The target was a monooxygenase from Actinomycetota, possibly a single domain of the enzyme. Its site combined one face of a helix, the following loop and strand, and the C-terminal tail. The binder was a 116-residue nanobody, numbered here sequentially rather than by an antibody scheme. All structures and outcomes were predicted, and none was measured.

Target sequence: MKLLQVNYGRALAKDDDEQAARLMQSAIKIAGVRGLLWKIWIYDDEERMAGGIYLFDSEENARNWGDEVLEKSLKLHPGISDITKRYSDIDGDLTRITRGPVAAAPE

Starting nanobody: QLQLVESGGGLVQAGGSMRLSCAASGSISGYLMGWHRQAPGKQRELVAAIYEEYAWYDDSVKGRFTISRDNTKNTVYLQMNSLKVEDTAVYYCARRRVGPYAPPYWGQGTQVTVSS

The two are predicted to dock like this:
Amino acid sequence: MKLLQVNYGRALAKDDDEQAARLMQSAIKIAGVRGLLWKIWIYDDEERMAGGIYLFDSEENARNWGDEVLEKSLKLHPGISDITKRYSDIDGDLTRITRGPVAAAPE
Amino acid sequence: QLQLVESGGGLVQAGGSMRLSCAASGSISGYLMGWHRQAPGKQRELVAAIYEEYAWYDDSVKGRFTISRDNTKNTVYLQMNSLKVEDTAVYYCARRRVGPYAPPYWGQGTQVTVSS
Repeated sequence: MKLLQVNYGRALAKDDDEQAARLMQSAIKIAGVRGLLWKIWIYDDEERMAGGIYLFDSEENARNWGDEVLEKSLKLHPGISDITKRYSDIDGDLTRITRGPVAAAPE
Repeated sequence: QLQLVESGGGLVQAGGSMRLSCAASGSISGYLMGWHRQAPGKQRELVAAIYEEYAWYDDSVKGRFTISRDNTKNTVYLQMNSLKVEDTAVYYCARRRVGPYAPPYWGQGTQVTVSS
């Protein structure tokens, strides 16, 4: 598993209607990204920041999204700036003790 | 077990239109529904997806394809217009519940062949 943390400046507030529609469309796209287990969407309107925390099944799938797709996609949107990315390993045992959602549960 | 059955594929001339259907054996209400395609020797790729009133389209099909659904018939549609030879692929329907660790359920696929 590989964790991807993304942060960026976002000038429009979360409740901007056109942005909210675009974010929903992005969520629908991202839900089908190869190897994505989940994403947590984050924002701070006071600091005009937004981002996400992604869990991928592999480093390859995480980098394919983060290096090849995500930055290009974000740069097309108005008011996006200062994109940062960090790829991290997960300590599975410590995360499970604190009930972090890193185990796949089959349907 | 959930079953997704795609239909409506076949042979069509370039510039033509075709409508794919995906009939689910269970509810699609509240699910993320998608159409993927796989051309020979290529990886399966997401073409269009729908959740509630929101739809997303890959750039290669924007303006030509329309995804829609009928929750009362548990059916998802892909209207494909202005078809190109590059659209030739097996088209797969997928249903994914919202929530963590939600793998897609796949249909068996339907062949779409676009001739010049």

In the starting model, binder L32 in CDR1 and Y51, Y54 and W56 in CDR2 gathered around I28 on the target helix. Framework Q43 hydrogen-bonded to target R34, while CDR3 reached the strand at L37 and ran along the tail to E107.

The first variant carried R96E, and its predicted effect was neutral. The CDR3 arginine had hydrogen-bonded to the backbone of target A31, whereas glutamate found no steady partner. Tolerance of a charge reversal suggested that this bond contributed little. The edit was not kept.

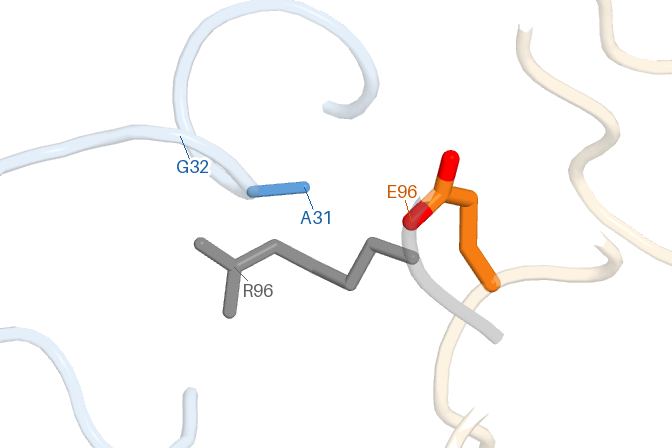
R96E beside target A31 and G32, with the old side chain in gray, the new one in orange and target residues in blue. In every panel, a dashed line is a polar contact in that particular model; a bond that most other predictions lack is treated as absent in the text.

L32A/R96L had a negative predicted effect. Alanine shortened a side chain that had rested on target I28, and leucine could not reproduce the arginine's hydrogen bond. The nanobody could not be placed reliably, so the new contacts and each edit's share remained unknown.

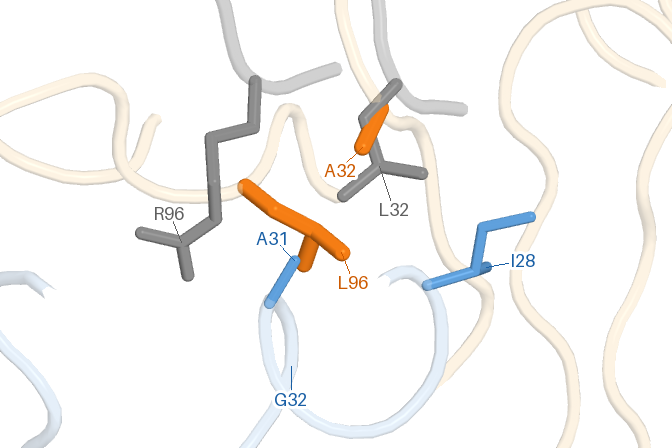
L32A and R96L with target I28, A31 and G32.

For A55G/R96K, the prediction was also negative. Binder A55 had only grazed target Q25 and I28, and lysine preserved the charge at 96, yet no dependable binding mode emerged. Glycine may have loosened CDR2, but the contacts offered no clear explanation.

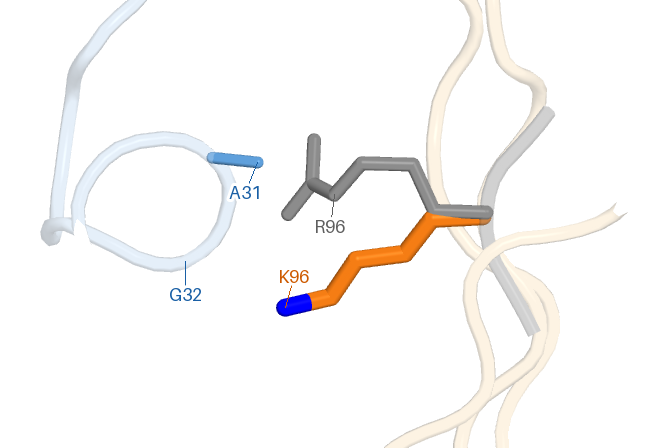
R96K near target A31 and G32.

Y101T came out negative as well. This CDR3 tyrosine had lain against target L37, A103 and A104 and hydrogen-bonded to the backbone of target P101 and A103. The variant's placement was uncertain, but threonine was probably too short to bridge strand and tail.

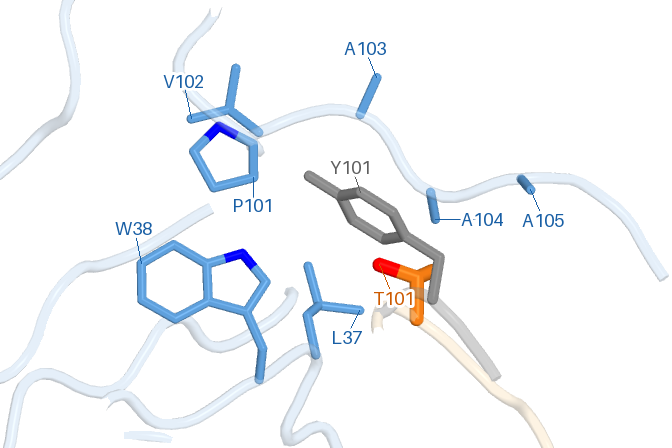
Y101T among target L37, W38 and tail residues P101 to A105.

With Y54F, the predicted effect was essentially nil. Phenylalanine covered target M24 and I28 as tyrosine had, suggesting that this nonpolar patch used the ring and had little need of the hydroxyl. The starting nanobody remained the best design so far.

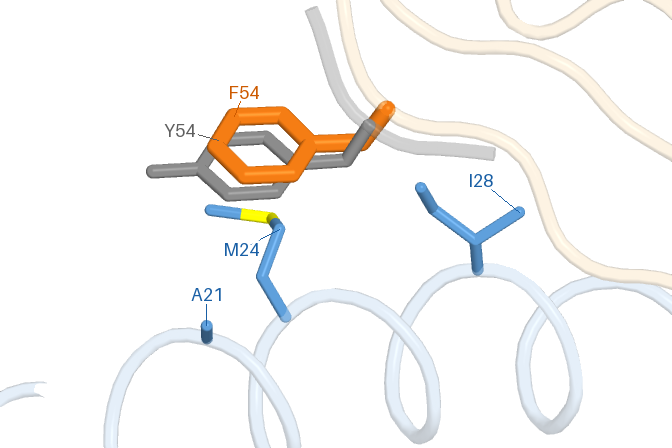
Y54F beside target A21, M24 and I28.

L32Y had a strongly positive predicted effect. Where leucine had met only target I28, tyrosine extended across I28, A31 and G32 and hydrogen-bonded to the backbone of I28 and G32. Framework L46 also settled against target G32. Small residues such as alanine and glycine leave a helix backbone accessible, which plausibly suited a flat ring with a polar tip. This became the best design so far, and the next variants were built on it.

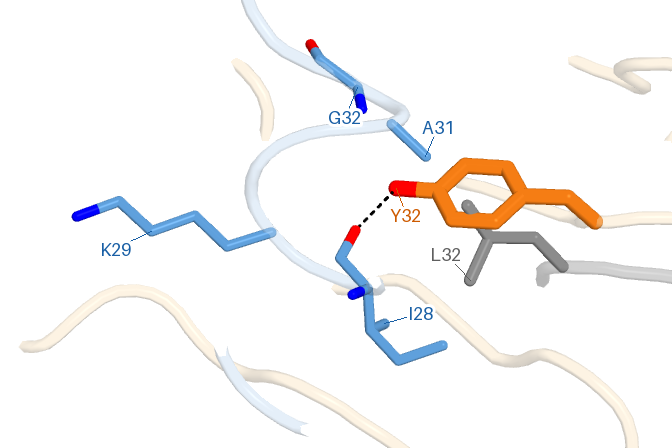
L32Y against target I28, K29, A31 and G32.

The predicted effect of Y101I was strongly negative. In the new background, binder Y101 had contacted target L37 and A104, with a main-chain hydrogen bond to A105. Isoleucine instead met target W38, V102 and A103, and its main chain bonded to L37. A branched aliphatic group apparently could not hold CDR3 in the same position along the tail.

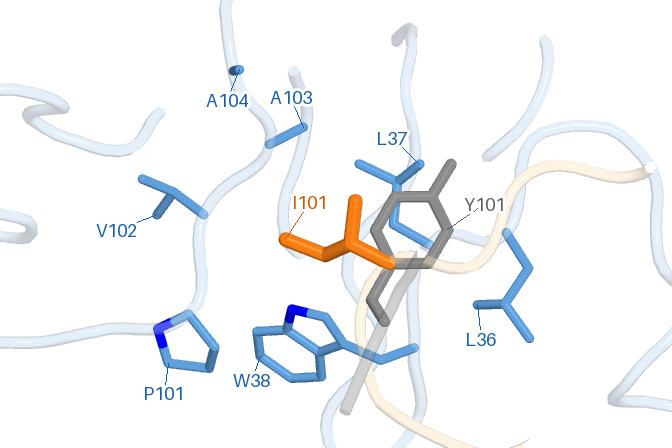
Y101I with target L37, W38 and P101 to A104.

W56Q, too, was strongly negative in the prediction. The indole had spread over target I28 and K29, both of which offer hydrocarbon surface to a ring. Glutamine is smaller and more polar, which may explain why the complex no longer had a well-defined arrangement.

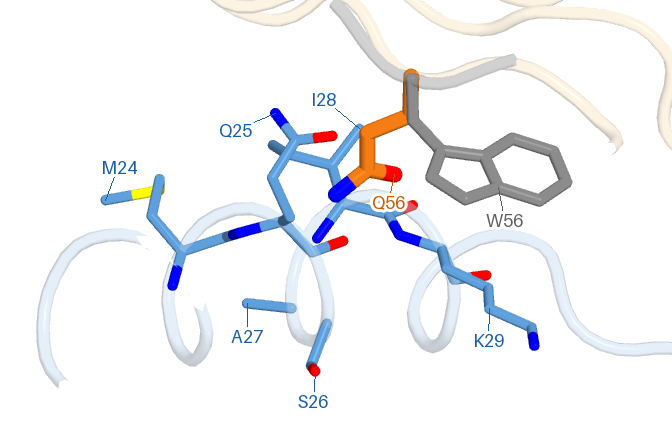
W56Q, laid onto the earlier design's pose, along target M24 to K29.

Combining A49V/Y105F gave a large negative predicted effect. Binder A49 had just brushed target I28, while binder Y105 had hydrogen-bonded to target E107. Valine might have crowded its neighbours, and phenylalanine lacked the hydroxyl to offer a carboxylate. No reliable complex was obtained, and either edit could have been responsible.

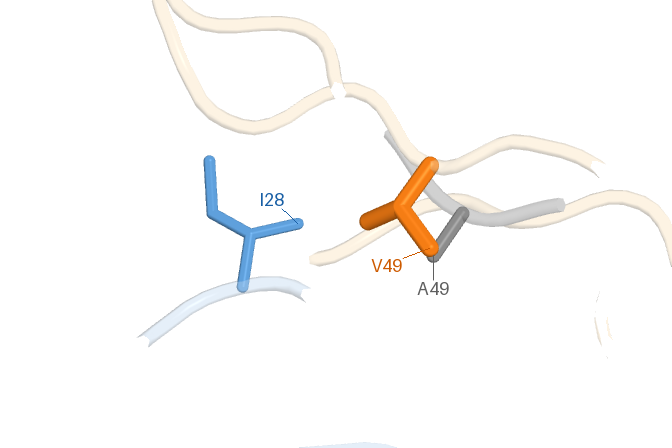
A49V next to target I28.

For Y32I/W56Y, the predicted effect was negative. Isoleucine lost the hydrogen bonds to the helix backbone and only skimmed target I28 and A31, while the smaller ring at 56 kept target K29 but left I28. Binder R96 replaced L46 against target G32. Both edits thinned the cover around I28, so both may have contributed.

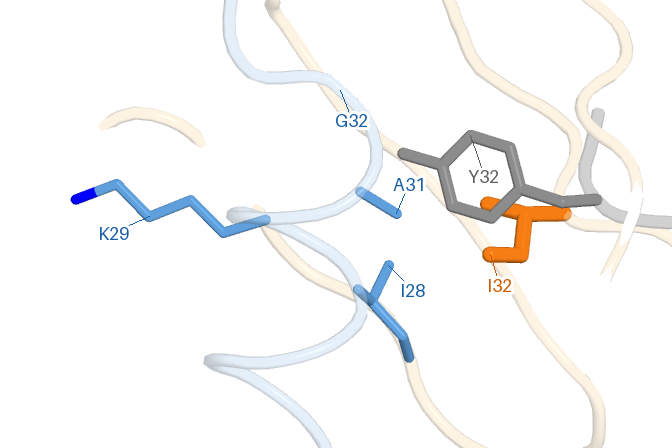
Y32I facing target I28, K29, A31 and G32.

Y54D/Y101L produced a strongly negative prediction. Aspartate put a charge where a ring had covered the hydrophobic target M24 and I28, and leucine replaced the ring beside target L37 and A104. Either change could have been costly, and the model was too uncertain to show new contacts.

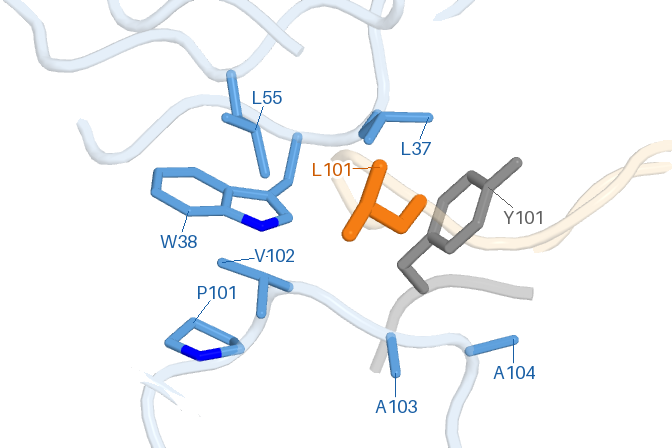
Y101L, laid onto the earlier design's pose, near target L37, W38 and P101 to A104.

On its own, Y105I had a large negative predicted effect. An isoleucine side chain cannot donate the hydrogen bond that tyrosine had made to target E107, and the nanobody lost its defined placement. The position evidently mattered, although hydroxyl and ring were removed together and their roles could not be separated.

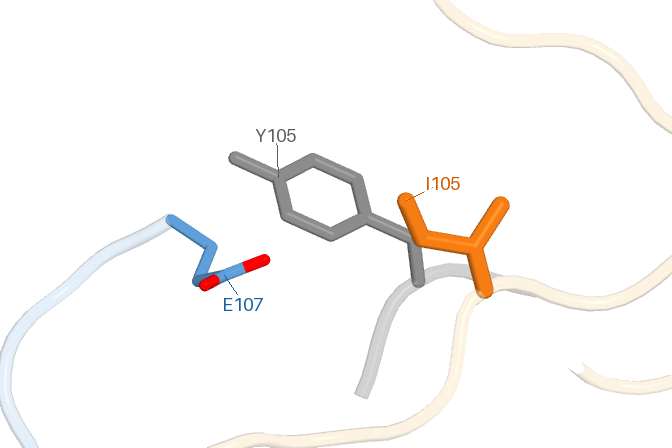
Y105I beside target E107.

The prediction for Y32T/Y105H was sharply negative. Threonine scarcely reached target I28, histidine made no lasting contact with target E107, and binder W56 slipped off I28. Both replacements can form hydrogen bonds, so polarity without tyrosine's reach appeared insufficient at one or both positions.

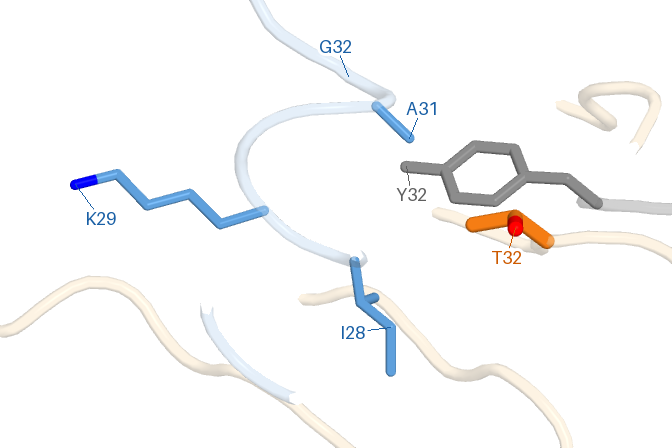
Y32T with target I28, K29, A31 and G32.

Y54T/Y101L likewise had a strongly negative predicted effect. The rings that had met target M24 and I28 on one side and L37 and A104 on the other were again gone, and no trustworthy arrangement resulted. Since threonine is uncharged, aspartate's charge was probably not the whole problem in the earlier pairing.

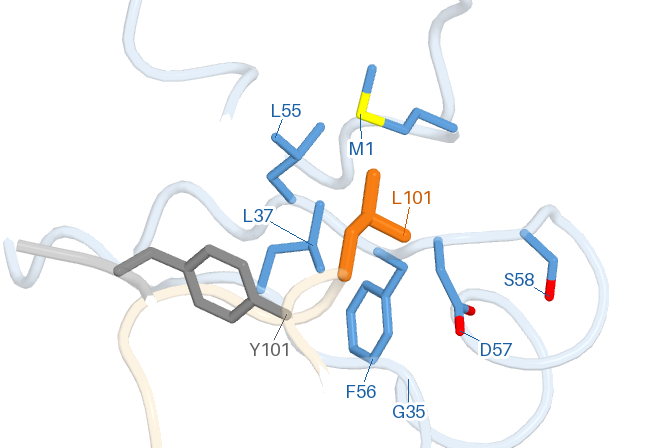
Y101L, laid onto the earlier design's pose, with target G35, L37 and L55 to S58.

With Y54F/P100V, the predicted effect was positive. Phenylalanine kept the contacts with target M24 and I28, while valine sat against target A105, which proline had hardly reached. Neighbouring binder Y101 also gained contact with target A103. Y54F had been neutral in the starting background, so P100V seemed the likelier contributor, perhaps through added nonpolar contact or a less constrained backbone, but it was never tested alone. Both edits joined L32Y in the best design so far.

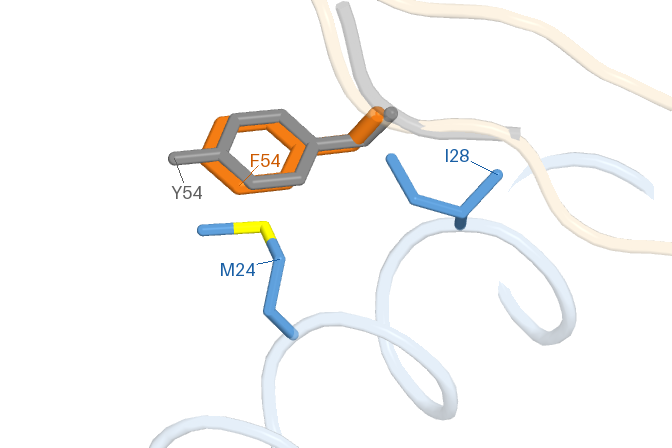
Y54F against target M24 and I28.

Y32N/Y101H was strongly negative in its predicted effect. Histidine preserved the tyrosine's contacts with target L37, W38 and the tail. Asparagine kept a hydrogen bond to the backbone of target I28, but lost the bond to G32 and the packing along the helix. Binder W56 also left target I28, and binder L46 moved from target G32 to K29. The contacts pointed toward position 32, without clearing the histidine.

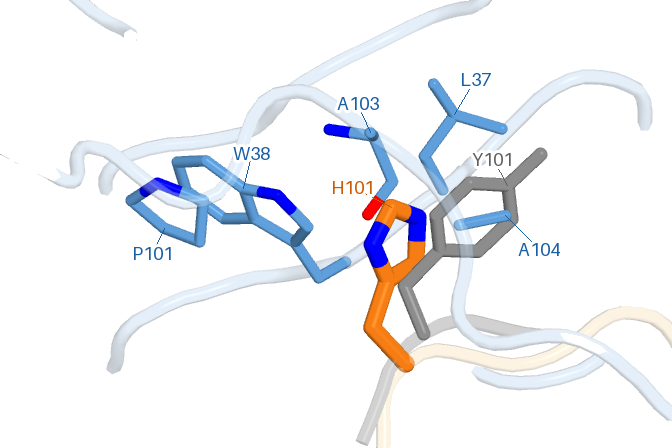
Y101H among target L37, W38, P101, A103 and A104.

F54Y/V100Q gave a negative predicted effect. The ring at 54 still covered target M24 and I28, and glutamine still touched target A105, but binder Y101 lost target A103. A compact nonpolar residue at 100 may have seated its neighbour better, although the paired edits left that unproven.

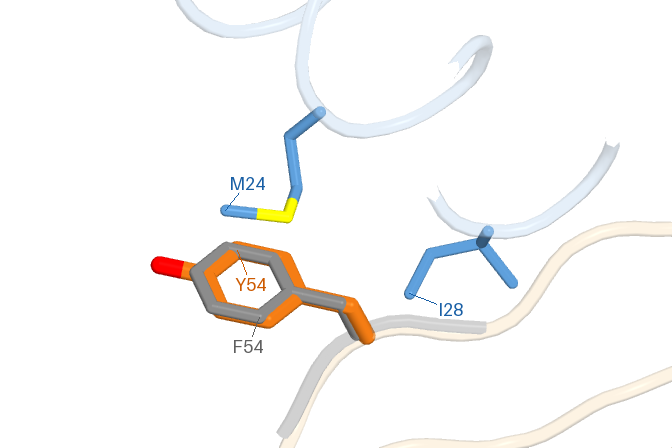
F54Y beside target M24 and I28.

For Y101E, the predicted effect was heavily negative. Tyrosine had nestled among target L37, W38, A103 and A104, a nonpolar setting where a carboxylate would probably shed water with little compensation. No credible binding mode was found.

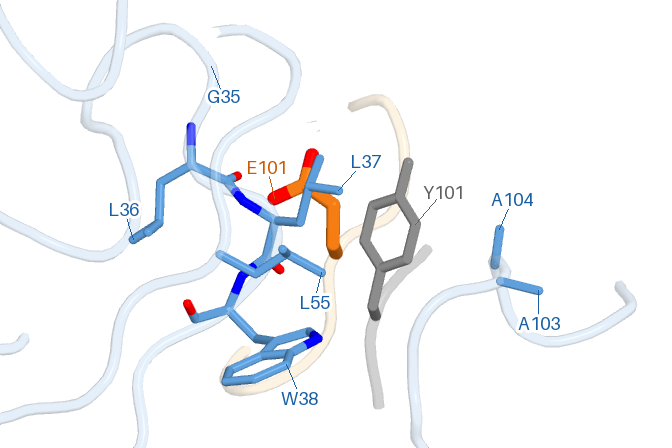
Y101E, laid onto the earlier design's pose, near target L37, W38, A103 and A104.

The best design overall carried L32Y/Y54F/P100V. It ranked far above the starting nanobody, and its interface was predicted with confidence.

Final nanobody: QLQLVESGGGLVQAGGSMRLSCAASGSISGYYMGWHRQAPGKQRELVAAIYEEFAWYDDSVKGRFTISRDNTKNTVYLQMNSLKVEDTAVYYCARRRVGVYAPPYWGQGTQVTVSS

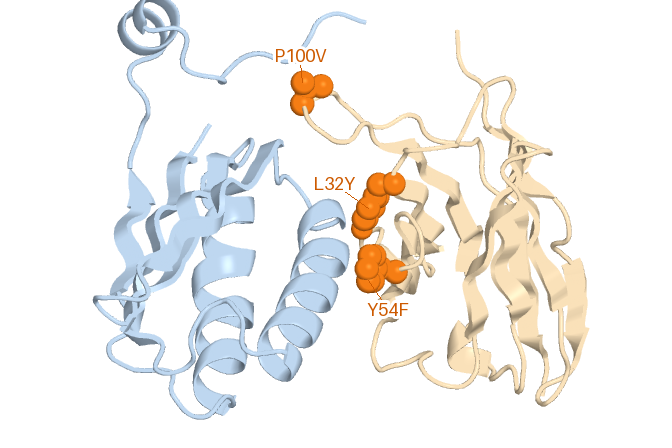
The whole final complex, with the target in pale blue, the binder in pale orange and side chains that differ from the start as orange spheres.

On the target helix, the predictions favored an aromatic cluster around I28. Binder position 32 did best with tyrosine, which could both cover the helix and hydrogen-bond to its backbone. Tryptophan was preferred at 56, over target I28 and K29, and either phenylalanine or tyrosine served at 54, over M24 and I28. Binder Y51 and Q43 also contacted the target but were never varied.

Along the strand and tail, the predictions favored tyrosine at binder 101, tyrosine at binder 105 within reach of target E107, and, less certainly, valine at binder 100. Position 96 tolerated a charge reversal in the starting design. The changes to avoid were those that traded these interface rings for smaller, aliphatic or charged side chains, since every variant that did so was predicted to fare worse.